Target, the nucleoid-associated protein Lsr2: MAQKVKIILVDDLDGGSADETVRFGLDGVSYEIDLSSDNAAALRSAVERFVSHARKTSSGRATRTKISSGRNQDSAQIRQWARDNGYAVNSRGRIQAEIQEAYQKANS

Starting design, an 84-residue helical minibinder: SEYEREVREQAEEIASRFIARARRFIRFRRRMGESRRATRRAARERAERMLRGMRRQFIEQGAYDLAEKVEEIYRAMLEELLSQ

Backbone model:
């Protein structure tokens, strides 16, 4: 009876089998949910209208939350915001302090 | 034994993951104004659905000891969570 099991995915809505993990955010809070393919499609369909009109302001790749201080995550958000708002921003490296302050004032 | 330790450790990991999700479920419903009693009932109903799904998958993989241990640990964690 010594068994090894695979990672078990259970659909968070109905307890059935889950096929994928979907990541989404709302009001600055990130969520993950395990869903069947059908329920994942339903979620994506329910938000499709809004996504098509929205701006990407967080890390658009829906990557894992970094466990570090979050400096890199903040930088990506600030660069994206800066580009959307007409600032000249470096594609890599440190973000200028004036841009960081403008971001904080605009998003506080 | 090493086997029993592995089963317990795996079961604790699984139960902890689902308790974190149960905690978020409870917080969300309370934030939306649901009473404590209604939220506790909903959390228990949700837990039964999750345990059925997990048990089915464990049994399909022949992991009977894991299924039993996960259920035991998860139920204990849930009742502690609901007692606040």
């Amino acid at each position: 009876m010594a068994q090894k099991v695979k990672i078990i995915l259970v659909d968070d809505l109905d307890g059935g089998s889950a096929d994928e993990t979907v990541r989404f955010g709302l009001d600055g809070v990130s969520y993950e949910i395990d869903l069947s393919s059908d329920n994942a499609a339903a979620l994506r369909s329910a938000v499709e209208r809004f996504v098509s009109h929205a701006r990407k302001t967080s890390s658009g790749r829906a990557t894992r939350t970094k466990i570090s201080s979050g400096r890199n995550q903040d930088s990506a958000q600030i660069r994206q915001w800066a580009r959307d708002n007409g600032y000249a921003v470096n594609s890599r490296g440190r973000i200028q302090a004036e841009i960081q302050e403008a971001y904080q004032k605009a998003n506080s | 034994s090493e086997y029993e330790r592995e089963v317990r450790e795996q079961a604790e990991e699984i139960a902890s993951r689902f308790i974190a999700r149960a905690r978020r479920f409870i917080r969300f419903r309370r934030r939306m104004g649901e009473s404590r009693r209604a939220t506790r009932r909903a959390a228990r109903e949700r837990a039964e659905r999750m345990l059925r799904g997990m048990r089915r998958q464990f049994i399909e993989q022949g992991a009977y000891d894991l299924a039993e241990k996960v259920e035991e640990i998860y139920r204990a964690m849930l009742e502690e969570l609901l007692s606040q």

The site centers on the target's N-terminal loop, Met1 to Ser17, with the strand residues Tyr31 and Asp34 nearby. The loop offers hydrophobic side chains such as Val5, Ile8 and Val10, followed by an acidic patch. At the start, the binder's first helix sets Tyr3 against target Ala2 and Phe18 against Val10, and its Arg21 forms a salt bridge with Asp12. From the second helix, Met50 lies along target Asp12, Leu13 and Asp14, Met54 meets Val10, and Phe58 meets Ile8.

All structures and outcomes here are computed, not measured. Each trial is compared with the parent sequence, meaning the best design so far.

The first trial, R17Y, is predicted to be neutral. Arg17, in the first helix, has no steady partner, whereas the tyrosine rests against target Ile7 and Leu9. The pose shifts, bringing binder Phe28 onto target Val29 and Tyr31 but costing the Phe18 contact and the Arg21 salt bridge. Gains and losses appear to cancel.

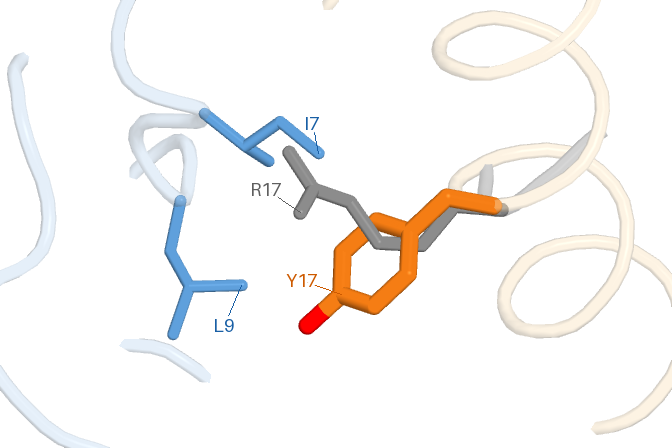
R17Y near target Ile7 and Leu9, with the old side chain in gray, the new one in orange and target residues in blue. Throughout, dashed lines are the polar contacts of just the one model drawn; the description keeps to bonds found in a majority of the models.

With M54I, predicted binding is unchanged. The shorter, branched isoleucine only grazes target Ile8 and Val10, giving up methionine's firmer contact with Val10. In the shifted pose, binder Gln10 hydrogen-bonds to the backbone of target Gln3 and Val5, which may compensate.

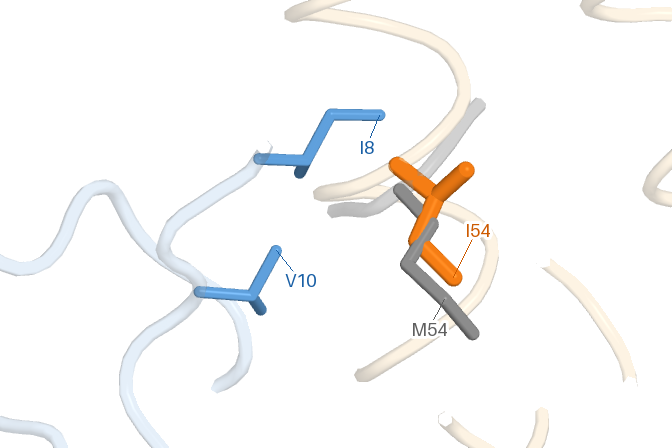
M54I beside target Ile8 and Val10.

Y3A comes out level by the score. Removing the ring ends this position's contact with target Ala2, and the binder resettles, with Met50 replacing Met54 at target Val10 and Phe58 reaching Val5. The tyrosine seems dispensable in this design.

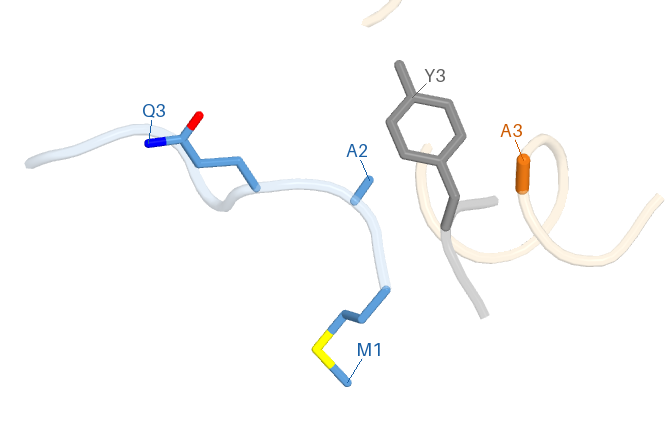
Y3A near target Met1, Ala2 and Gln3.

R46N/Y64V is predicted to be neutral as a pair. Asparagine loses the faint contact of Arg46 with target Asp12, while valine in the third helix brushes Gln3, where Tyr64 had no steady partner. Both positions look peripheral, and the accompanying loss of the binder's Tyr3 and Met54 contacts carries no evident cost.

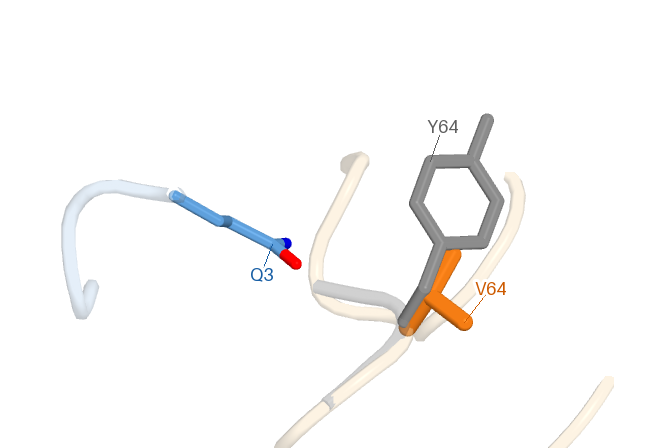
Y64V near target Gln3.

A63R leaves predicted binding where it was. In the loop between the binder's second and third helices, arginine reaches what alanine could not, touching target Val5 and hydrogen-bonding to the Gln3 backbone. The pose moves and Met54 leaves target Val10, so this may be an exchange of contacts with no net gain.

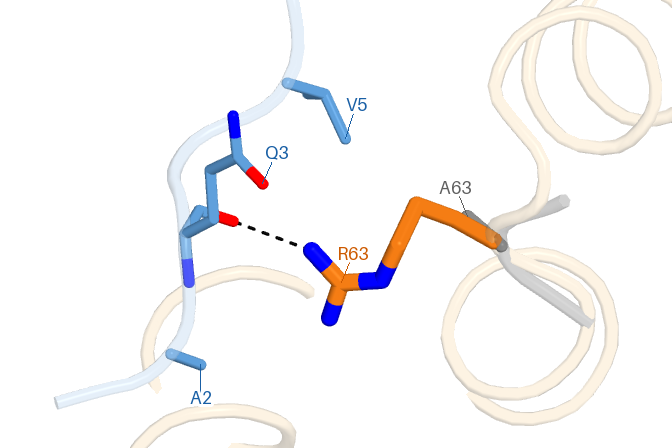
A63R beside target Ala2, Gln3 and Val5.

R21H/R56Y is inferior by the score, and the variant cannot be placed on the target with confidence. Arg21 supplied the salt bridge to target Asp12, while Arg56 had no steady contact. Histidine is shorter and mostly uncharged, making the loss of that bridge a plausible cause, though the tyrosine could also contribute.

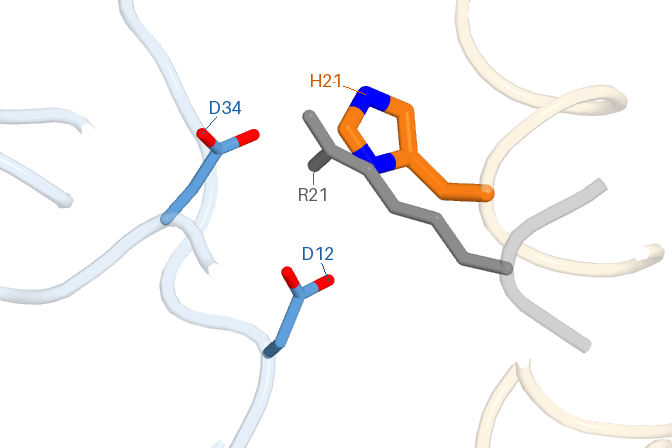
R21H with target Asp12 and Asp34.

R56I is predicted to be neutral. Neither arginine nor isoleucine holds a steady contact from this spot on the second helix. The binder can evidently spare this charge, which points toward R21H in the previous trial without clearing tyrosine at position 56.

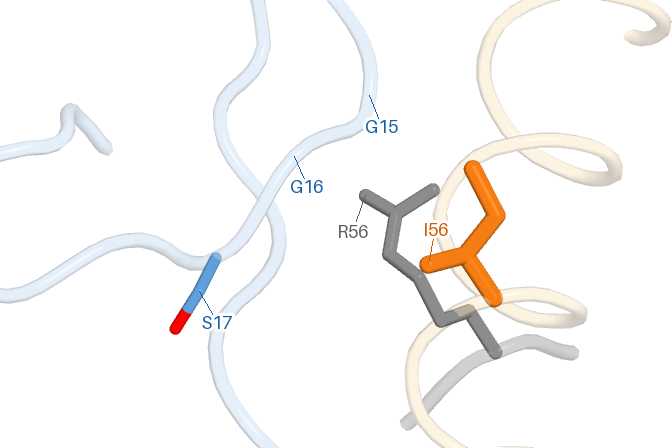
R56I near target Gly15, Gly16 and Ser17.

For Q61W, predicted binding is unchanged. Gln61, at the end of the second helix, only skims target Lys6 and Ile8, whereas tryptophan lies against Ile7 and Ile8. The pose shifts and the binder's Tyr3 and Met54 lose their partners, perhaps offsetting the added hydrophobic surface.

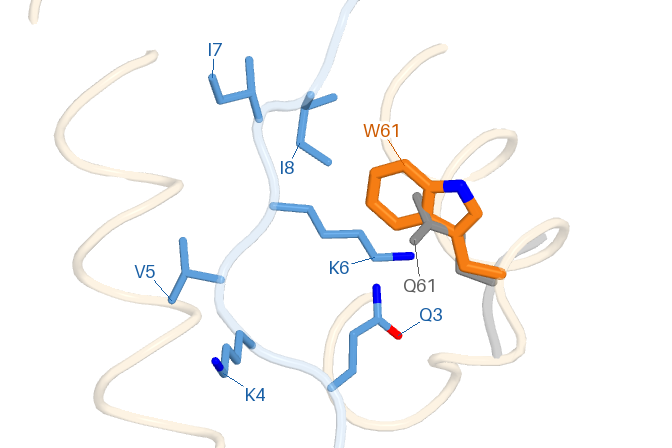
Q61W along target Gln3 to Ile8.

Q57H neither gains nor loses by the score. Histidine turns glutamine's loose contacts into firmer ones with target Ile8, Gly16 and Ser17, and hydrogen-bonds to the Leu9 backbone. Once again the binder's Tyr3 and Met54 contacts lapse, so a closer local fit need not improve the whole interface.

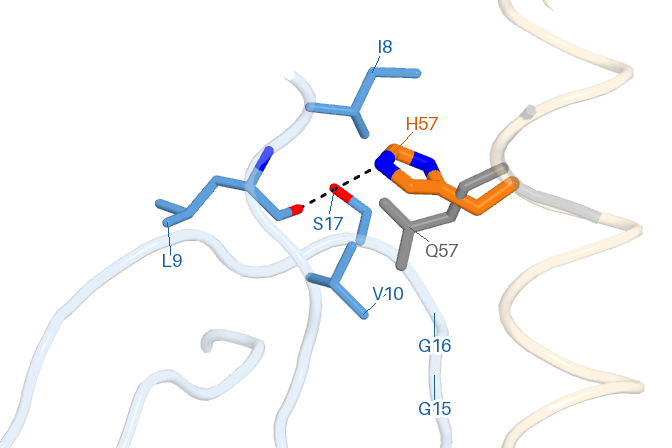
Q57H among target Ile8, Leu9, Val10, Gly16 and Ser17.

G62T/Y64M is predicted to be deleterious and yields no reliable model of the complex. Neither original residue has a steady target contact, so the contacts do not explain this. A branched threonine might strain the binder's loop at position 62, but the two mutations are not separated.

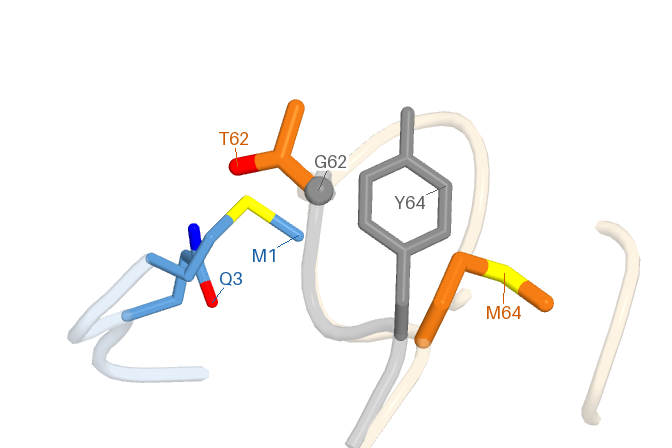
G62T/Y64M laid onto the parent's pose, near target Met1 and Gln3.

With F58L, predicted binding is improved. Phe58, in the second helix, contacts target Ile8, while leucine contacts both Ile8 and Val5. Met54 loses target Val10, but binder Glu6 hydrogen-bonds to the backbone of Ala2, and Gln10 to that of Gln3 and Val5. The smaller aliphatic side chain may let the target's N-terminus settle more snugly against the binder. This variant becomes the parent sequence.

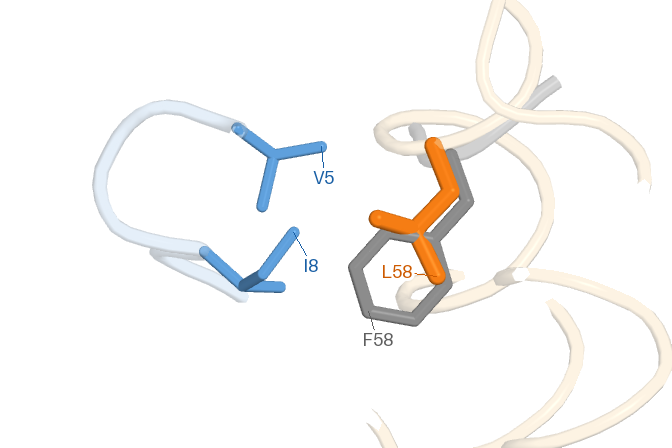
F58L with target Val5 and Ile8.

M50Y is far inferior by the score, with no dependable placement on the target. In the parent, Met50 sits against target Asp12. A broad, rigid ring may not fit where the flexible methionine does, and could crowd the acidic patch.

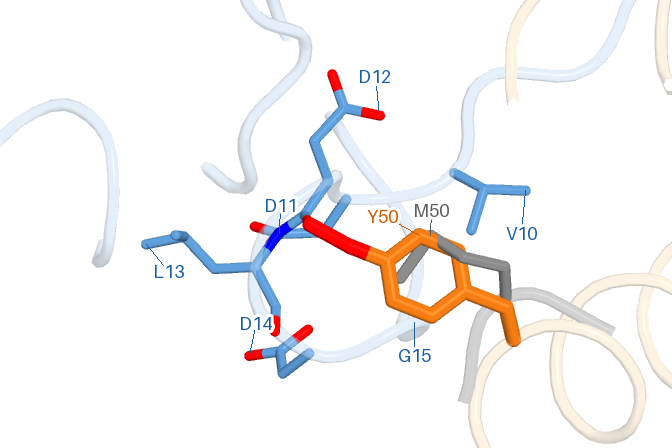
M50Y beside target Val10 to Gly15.

F18L/M54G sharply reduces predicted binding, and the bound arrangement becomes uncertain. Phe18 covers target Ile8 and Val10, and Met54 lightly touches the same pair. Shrinking both probably strips away hydrophobic cover, and glycine may also weaken the second helix. Either mutation, or both, could be responsible.

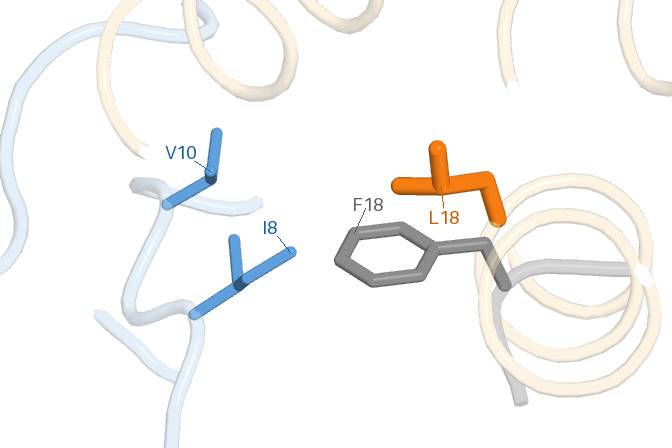
F18L facing target Ile8 and Val10.

E6L/G62K is predicted to be neutral. Leucine trades the hydrogen bond between Glu6 and the target Ala2 backbone for nonpolar contact with the same residue. Lysine, like Gly62 in this parent, just brushes target Gln3. Glycine is therefore not indispensable at position 62, at least in this combination.

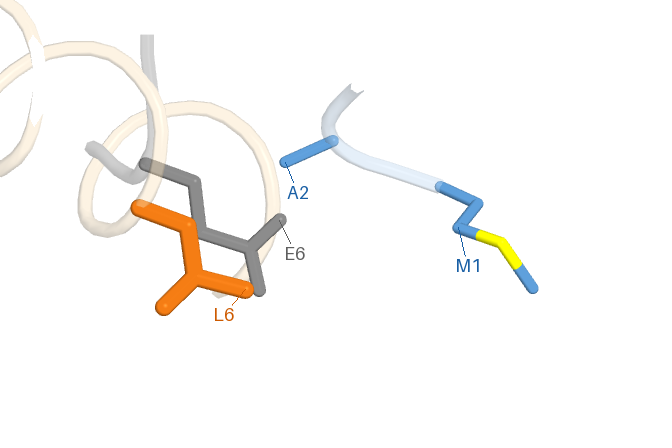
E6L beside target Met1 and Ala2.

F18Y is predicted to be beneficial. The ring stays against target Ile8 and Val10, and the added hydroxyl hydrogen-bonds to the Val10 backbone. An extended loop exposes backbone polar groups, so satisfying one while keeping the hydrophobic cover is a likely source of the gain. Binder Met50 also reaches Val10, while Gln10 switches its backbone bonding to target Lys6 and Glu6 lets go of Ala2. F18Y joins F58L in the parent sequence.

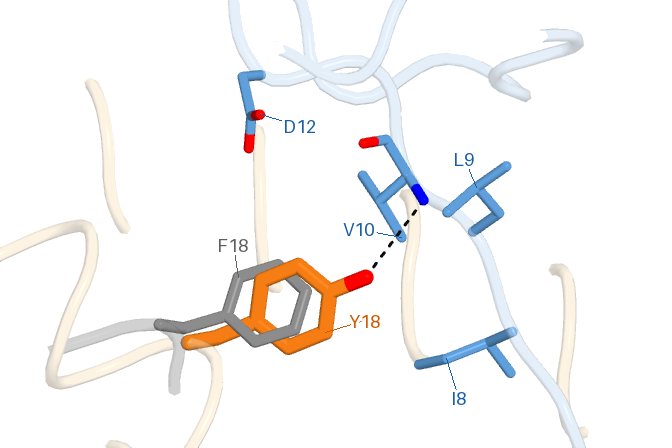
F18Y with target Ile8, Leu9, Val10 and Asp12.

R24H/L66V is superior by the score. In the first helix, histidine keeps only a trace of the contact Arg24 made with target Tyr31. In the third, valine meets target Val5, where Leu66 met Lys6. Binder Glu6 and Gln10 regain their backbone bonds to target Ala2, Gln3 and Val5, while some contacts with Lys6 and Ile7 disappear. The N-terminus may be better seated this way, but neither mutation can be credited alone. Both enter the parent sequence.

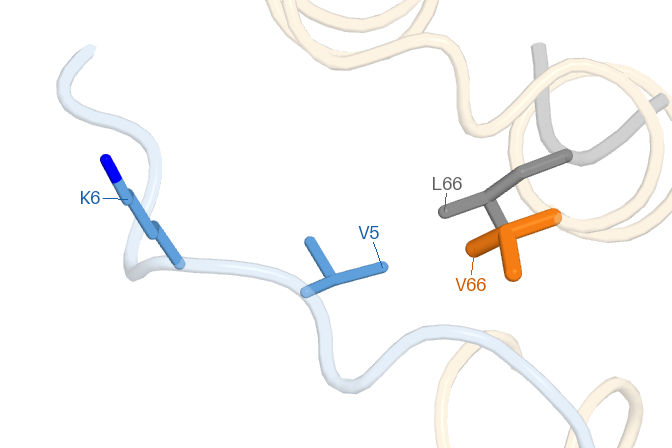
L66V beside target Val5 and Lys6.

E68D leaves predicted binding unchanged. This third-helix position has no steady target contact with either acid, so shortening it plausibly matters little. Elsewhere, binder Arg17 loses a hydrogen bond to the target Ile8 backbone, at no apparent cost.

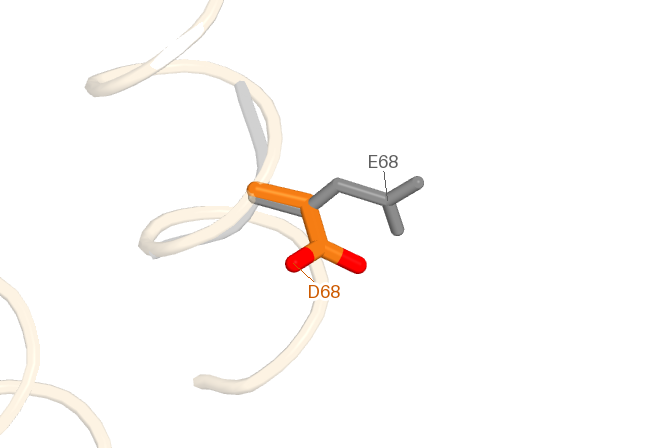
E68D, with no target residue close enough to be drawn.

M50I/E68D is predicted to be neutral. Isoleucine keeps methionine's contact with target Asp12 but not with Val10, and Asp68 again has no partner. Binder Glu6 replaces Tyr3 at target Met1, and Gln57 no longer rests against Leu9.

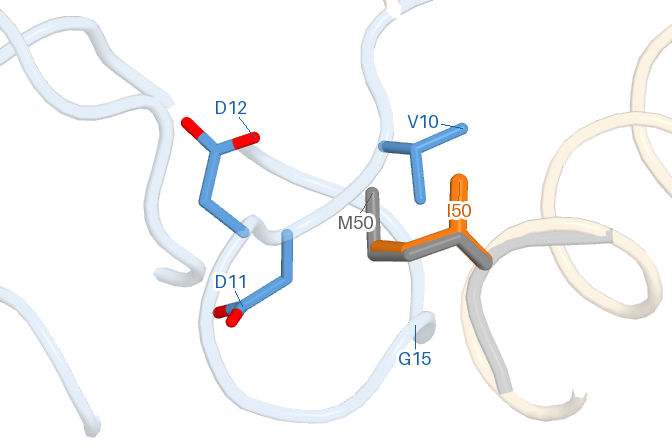
M50I near target Val10, Asp11, Asp12 and Gly15.

M50I alone ties with the parent by the score. It again retains target Asp12 and loses Val10, along with the contact between binder Gln57 and target Leu9. Set beside M50Y, tested on an earlier parent, this suggests that position 50 accepts a compact aliphatic side chain more readily than a large ring.

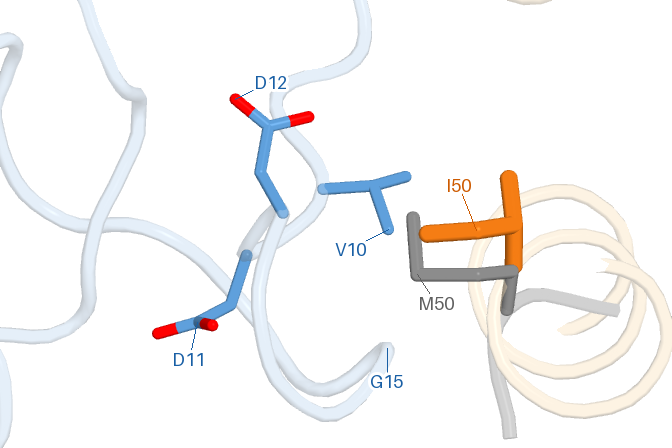
M50I as a single mutation, with target Val10, Asp11, Asp12 and Gly15.

The best design overall carries F18Y/R24H/F58L/L66V. It is far superior to the starting design by the score, and its interface is predicted with confidence.

Final design: SEYEREVREQAEEIASRYIARARHFIRFRRRMGESRRATRRAARERAERMLRGMRRQLIEQGAYDVAEKVEEIYRAMLEELLSQ

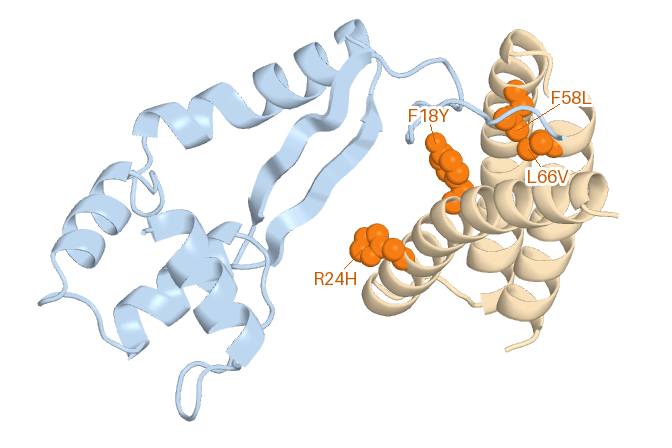
The whole final complex, with the target in pale blue, the binder in pale orange and side chains that differ from the start as orange spheres.

For this target, the predictions favor a binder that covers the hydrophobic side chains of the N-terminal loop while hydrogen-bonding to its backbone. Tyrosine at binder position 18 does both, at target Ile8 and Val10. Leucine is preferred to phenylalanine at 58, where it spans target Val5 and Ile8. Valine at 66 adds cover at Val5, though its benefit is seen only together with His24. Methionine or isoleucine serves at 50, beside target Asp12, and either is tolerated at 54, near Ile8.

Polar side chains complete the modelled interface. Binder Glu6, Gln10, Arg17, Gln57 and Gln61 hydrogen-bond along the target backbone from Ala2 to Leu9, although several accept substitutions. Arg21 forms salt bridges with target Asp12 and Asp34, and a long, positive side chain looks worth keeping there.

The predictions disfavor tyrosine at 50, shrinking 18 and 54 together, and the pairs R21H/R56Y and G62T/Y64M. Larger side chains at 61 or 63, or a ring at 17, bring new contacts but no predicted gain, probably because the pose shifts and other contacts are lost.